Shaping a minibinder for an NFACT RNA-binding domain

The binder covers an exposed strand and its neighbouring loops on the NFACT RNA-binding domain-containing protein from a Flavobacteriales bacterium. This surface mixes hydrophobic and polar side chains with backbone groups available for hydrogen bonding.

Target sequence: MQQEIQIPSLQCNVLYTIGKNSQSNFDIIDAANPNDLWFHIQGESSCHVIASIPVDKKLDKKQLRQIVTQGAVLCKSKSRYKSNKNVSIIYTKVENVTKSEPVGTVIAENTKTIVI

Starting binder, 75 residues: QRRPRLSRREAVAELIRLAREGAPPEEFRRFLREHFPGPGRVLFVTSDREQAEALRAAVAESGIDRRRIRISLMQ

The predicted pose of the binder on its target:
């Protein structure tokens, strides 16, 4: 599933790709660029979300924060925790995500956390 | 070029194997330090309950800072 979201400080849309199961979660990682951002709920079952990062631009802190906030909101909105307060969302660059066995198993390194 | 190094996939697979086979905690910790040295945090996401339980147990027994390594069971 894909969704374009307007990022005000970037003045353009950013494409977000959402996995729905173990196989599609692998597929969206395979299709992503290394600098794209990967999102997951901390310590809980969730879909994977990938934000496609413009390859030809350096993002400032505000632009990155807005992109990260929207990715976290999407990840939470597709989870059983969509109505909870203070959900921790983990994110990192796709280059830091390694697929393993069985299908759906990934290891994400150098993760950061946003609470929403 | 002197000797082969583990790819990321191979390092991940070996870490999981060490956890599942109950390797000595010092061996697990040494492997983790060598291949996942930090300071960055690591999240394992798996749909395999036995794998998740093995990883949690190995991390707990190794004395590694649990804030660095977390396991999510995907259902």

All structures and binding changes described here are computed, and none has been confirmed by measurement.

The binder's first strand pairs with the target, its Leu43 and Val45 making backbone hydrogen bonds to target Ala108 and Val106. Its first helix lies over target Thr98, Ile107 and Glu109, while its second strand meets the loop around target Gly43. Each candidate is made from the current lead and compared with it, beginning with the starting binder.

Could you tell me whether R8A improves affinity for the target?

Prediction: No, affinity drops sharply. Arg8, in the binder's first helix, forms a salt bridge with target Glu109. Alanine has neither the reach nor the charge for that, which probably explains the loss, although the variant cannot be placed reliably on the target.

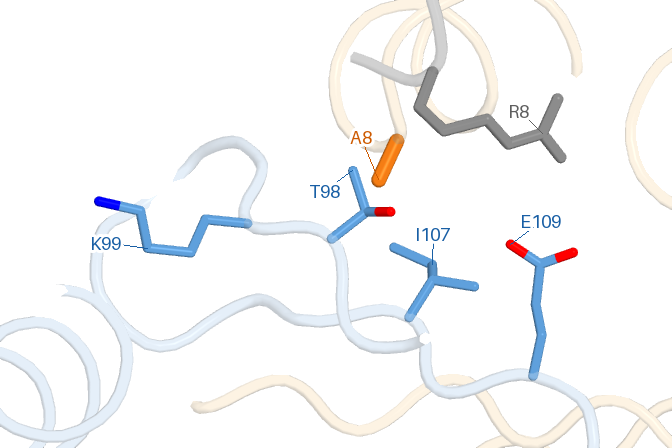
R8A is overlaid on the earlier pose, with the old side chain gray, the new one orange, and target Thr98, Lys99, Ile107 and Glu109 blue. Each close-up shows one of several predicted models, with close polar atoms joined by dashes; some don't hold up in repeat predictions, and the text doesn't count them.

Do L43V, V45Q and Q51V together compromise binding?

Prediction: Yes, binding is compromised. Binder Leu43 rests against target Trp38, His40 and Ile90, binder Val45 meets target His40 and Val106, and Gln51 in the third helix hydrogen-bonds to the backbone of target Glu101. The mutations shorten the first side chain, make the second polar and remove the third's amide. With no dependable model of the complex, any could be responsible.

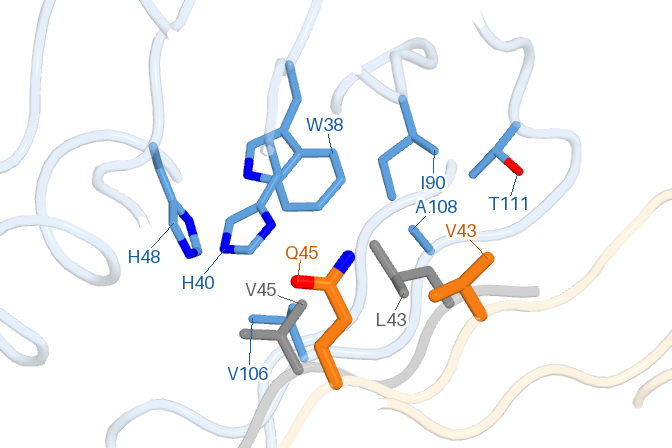
V45Q and L43V are shown near target Trp38, His40, Ile90 and Val106.

In which direction does F36M push binding?

Prediction: Steeply downward. Phe36, in a binder loop, lies against target Glu109. Flexible methionine may be a poor substitute for a flat, rigid ring there, but its own contacts are uncertain.

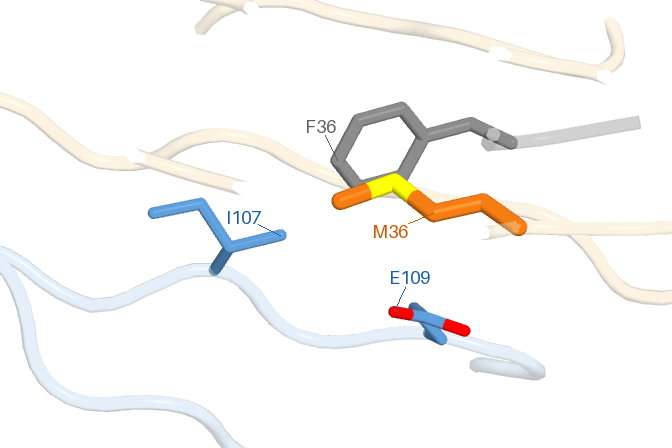
F36M is shown beside target Ile107 and Glu109.

Does combining R8K, D48M and R70E improve affinity?

Prediction: No, affinity drops. Lysine keeps the charge that pairs binder Arg8 with target Glu109 but has less reach. The binder also loses a loop aspartate beside target Pro102 and reverses a second-strand charge beside target Gln42. The new arrangement is unresolved, and these effects cannot be separated.

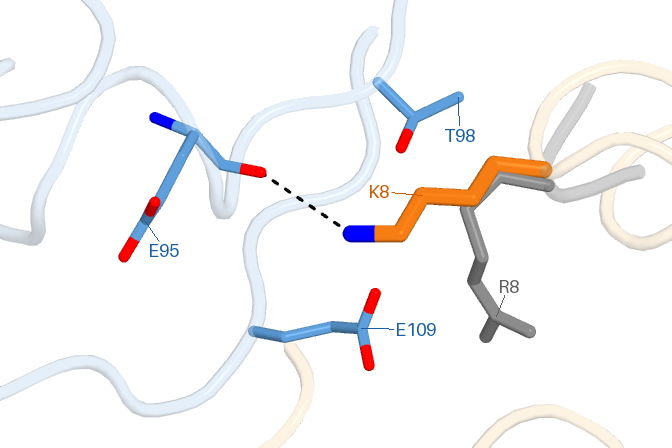
R8K is shown with target Glu95, Thr98 and Glu109.

Does V42I compromise binding?

Prediction: It doesn't; it strengthens it greatly, and this candidate becomes the current lead. Val42, in the binder's first strand, sits against target Glu109, whereas isoleucine lightly brushes target Ile107, Ala108, Glu109 and Thr111. Binder Arg8 gains contact with target Thr98, and binder Phe44 with target Thr105. The extra carbon may help the strand settle, though such modest changes hardly explain so large a gain.

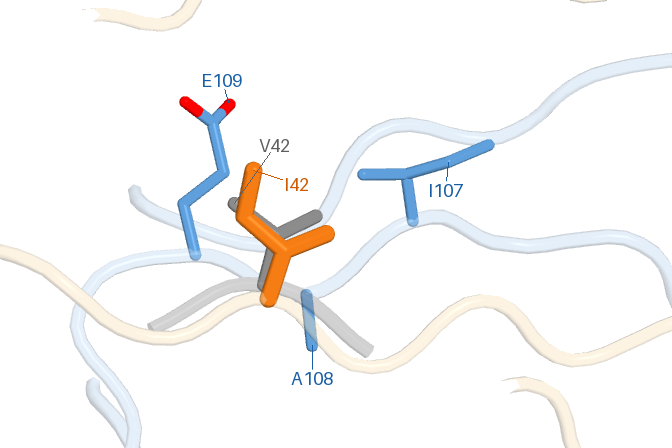
V42I is shown alongside target Ile107, Ala108 and Glu109.

Which way does F44I push binding?

Prediction: Upward, so it joins V42I in the current lead. On the binder's first strand, phenylalanine touches target Thr105 and Ile107, while isoleucine keeps only Ile107. The benefit may come from a neater hydrophobic fit or from isoleucine's preference for strands.

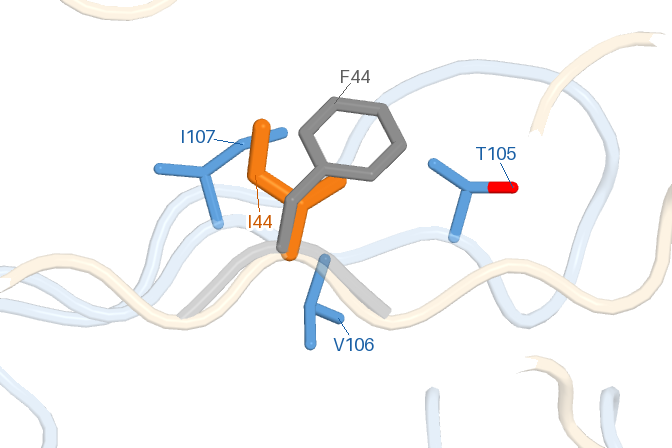
F44I is shown opposite target Thr105, Val106 and Ile107.

Would F36W, I44V and I71L together improve affinity?

Prediction: No, affinity falls a long way. Tryptophan enlarges the ring beside target Glu109, valine trims the side chain against target Ile107, and leucine reshapes a second-strand residue that grazes target Gly43. Crowding and lost packing are both plausible, but there is no trustworthy structure to decide between them.

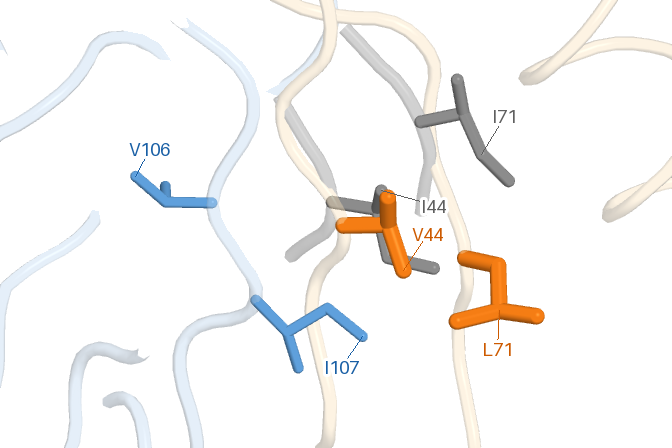
I44V and I71L are shown with target Val106 and Ile107.

Can you tell me if R9P compromises binding?

Prediction: No, binding is intact and about the same, so the current lead stays. Arg9, in the binder's first helix, only skims target Thr98 and Lys99, while proline settles against Thr98. Proline often disrupts helices, but may be tolerated here because it sits near the start of one.

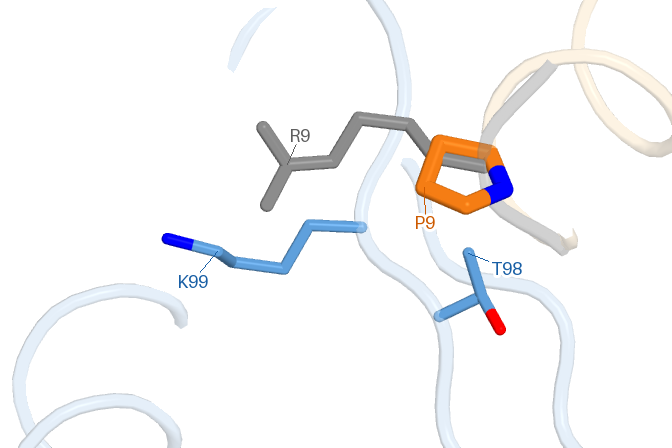
R9P is shown next to target Thr98 and Lys99.

In which direction does G40T move binding?

Prediction: Nowhere; it stays about level. Threonine turns this binder loop's faint contact with target Asn110 into a fuller one. Binder Arg70 also gains a hydrogen bond to target Gln42, and binder Met74 meets target Ser46 and Gly104. The added contacts bring no clear benefit, and the mutation is not kept.

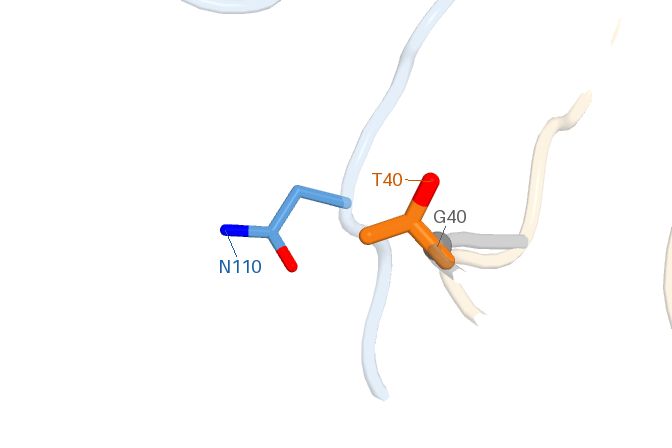
G40T is shown beside target Asn110.

Is affinity improved by R9H, V12H and T46Y?

Prediction: No, it drops heavily. Val12, in the binder's first helix, nestles against target Thr98 and Ile107, and Thr46 in its first strand hydrogen-bonds to target Thr105. Bulky rings may fit neither site, while the replaced binder Arg9 has little contact to lose. The variant's placement is too uncertain to single out a cause.

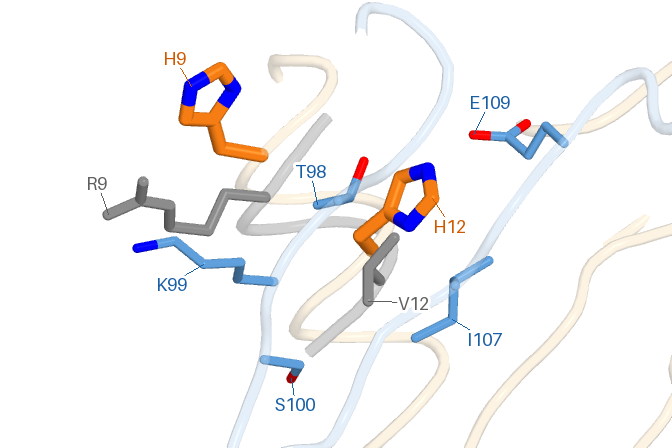
V12H and R9H are overlaid on the earlier pose near target Thr98, Lys99 and Ile107.

Do R8T, L43V and M74N compromise binding?

Prediction: Yes, binding weakens. Binder Thr8 touches target Thr98, but the salt bridge to Glu109 is gone. Binder Val43 keeps its backbone pairing and its contact with target Ile90, yet loses Trp38 and His40. On the binder's second strand, Asn74 replaces methionine's glancing contacts with hydrogen bonds to target His40, Ser45 and the Ser46 backbone, and binder Arg41 gains one to target Thr113. These additions apparently cannot offset the losses.

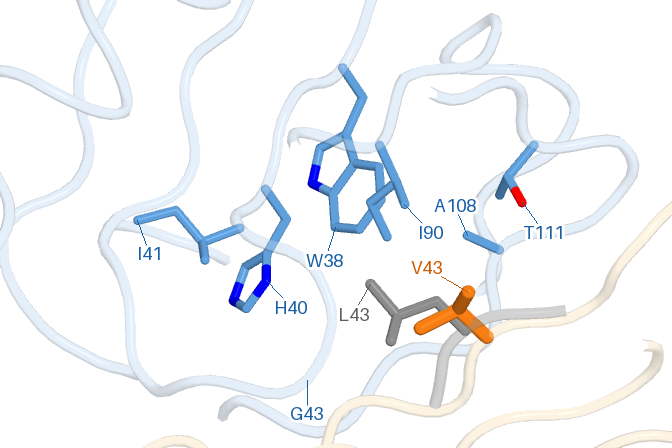
L43V is shown among target Trp38, His40, Ile90 and Ala108.

Where do L43W, Q51N and I71T push binding?

Prediction: Far downward. Tryptophan may be too large for leucine's place against target Trp38, His40 and Ile90. Asparagine may fall short of glutamine's hydrogen bonds to target Thr105 and the Glu101 backbone, and threonine adds polarity near target Gly43. Without a reliable bound model, these remain guesses.

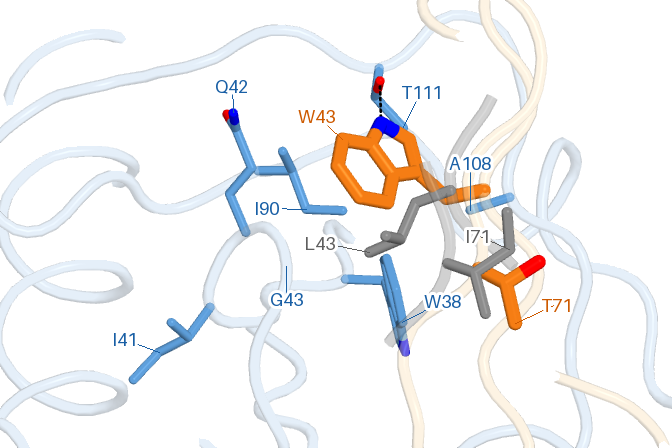
L43W and I71T are shown with target Trp38, Gly43 and Ile90.

Could you tell me whether R9P, V45S and L73F improve affinity?

Prediction: Yes, affinity improves, and all three enter the current lead. Binder Ser45 gives up valine's side-chain contact with target Val106, but keeps the backbone pairing and adds a hydrogen bond to target His40, which it still touches. Binder Pro9 rests on target Thr98, and Phe73 in the second strand, like the leucine before it, only grazes target Glu44 and Ser45. Binder Arg41 gains a hydrogen bond to the backbone of target Thr111. Since R9P alone is neutral, the serine is a plausible contributor, but no candidate isolates it.

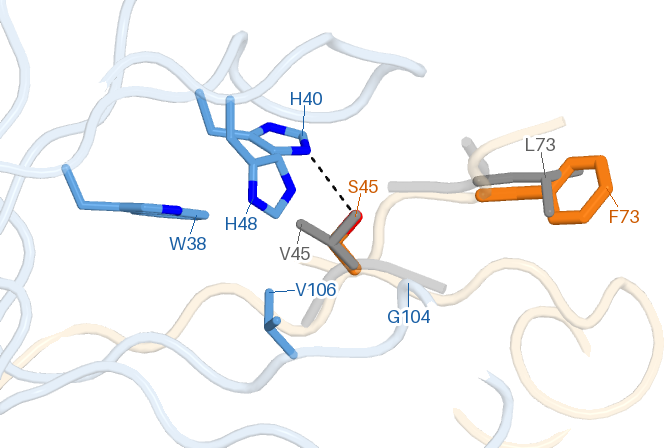
V45S and L73F are shown with target Trp38, His40 and Val106.

Does R70S compromise binding?

Prediction: Yes, binding is compromised. Binder Arg70 lies along target Gln42 and hydrogen-bonds to it. Serine bonds to the backbone of target Gly43 instead, and binder Arg41 loses its recently gained bond to target Thr111. The short side chain probably cannot replace arginine's coverage of this loop.

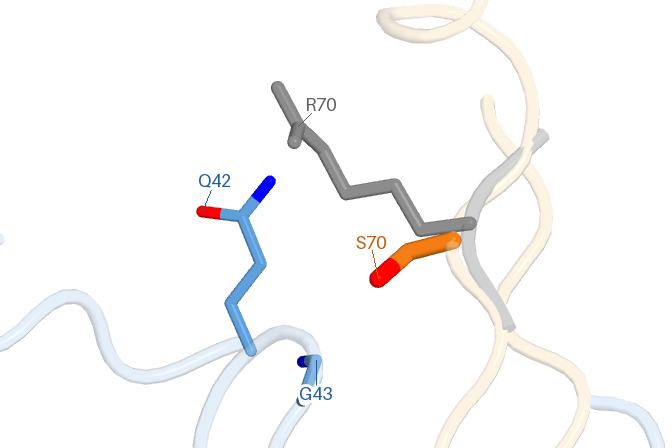
R70S is shown beside target Gln42 and Gly43.

In which direction does D48E push binding?

Prediction: Nowhere to speak of, and the current lead is unchanged. Either acidic side chain in this binder loop leans on target Pro102, which suggests there is room for the extra length. Binder Arg41 again loses that bond to target Thr111, at no evident cost.

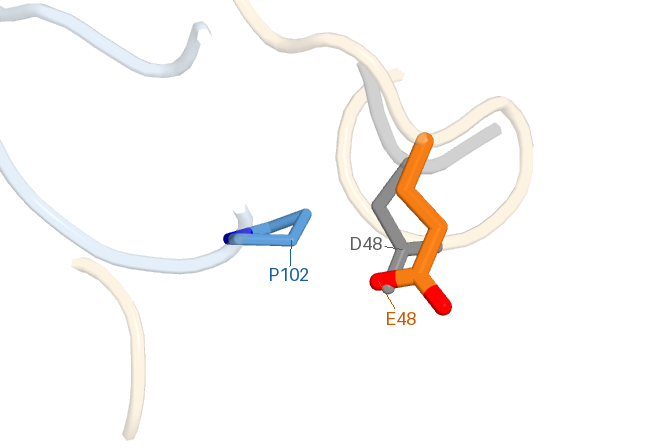
D48E is shown next to target Pro102.

Do L43Y, T46N and F73H improve affinity?

Prediction: No, affinity drops steeply. Binder Tyr43 gains hydrogen bonds to the backbone of target Ile41 and Gly43 but loses contact with Trp38. Binder Asn46 lacks threonine's hydrogen bond to target Thr105, and binder His73 only skims target Ser45. Binder Ser45 also stops packing against target His40, although binder Ser47 gains contacts with target Pro102, Gly104 and Thr105. The first strand seems to fit less well despite the new polar contacts.

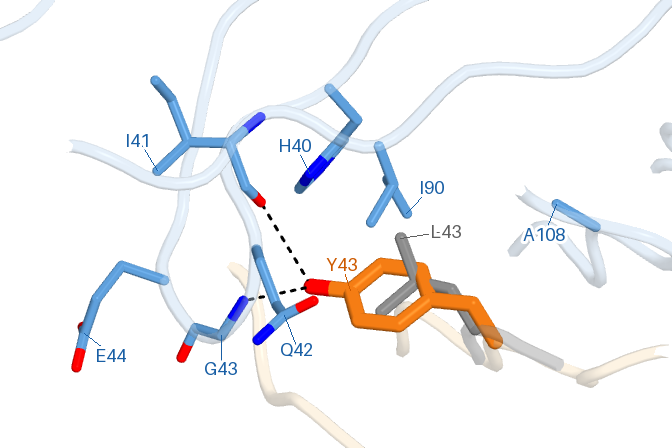
L43Y is shown among target His40, Ile41, Gly43 and Ile90.

The best design overall carries R9P, V42I, F44I, V45S and L73F. It is predicted to bind far better than the starting binder, and its interface is modelled with confidence.

Final sequence: QRRPRLSRPEAVAELIRLAREGAPPEEFRRFLREHFPGPGRILISTSDREQAEALRAAVAESGIDRRRIRISFMQ

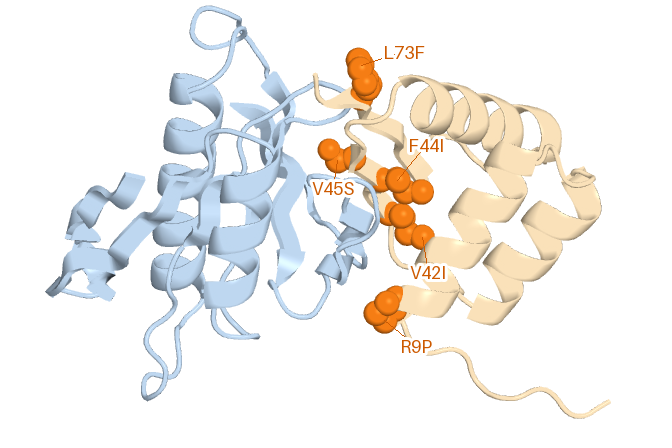
The whole final complex is shown with the target pale blue, the binder pale orange and the side chains that differ from the start as orange spheres.

What does this target want from a binder?

The predictions favor a strand that pairs with the backbone of target Val106 and Ala108 and carries moderately sized side chains. Isoleucine at binder positions 42 and 44 has the clearest support, since each helps as a single mutation. Evidence from combined mutations also favors binder Leu43 against target Trp38, His40 and Ile90, and small hydroxyl side chains at binder positions 45 and 46 to hydrogen-bond with target His40 and Thr105.

Around that strand, the predictions favor binder Arg8 for its salt bridge to target Glu109, binder Phe36 against the same residue, and binder Arg70 along target Gln42. Binder positions 9, 40 and 48 tolerate the single substitutions tried. The changes to avoid are shortening those arginines, replacing Phe36 and, less certainly, shrinking or enlarging Leu43. Extra hydrogen bonds do not by themselves raise predicted affinity, particularly when the salt bridge or hydrophobic packing is lost along the way.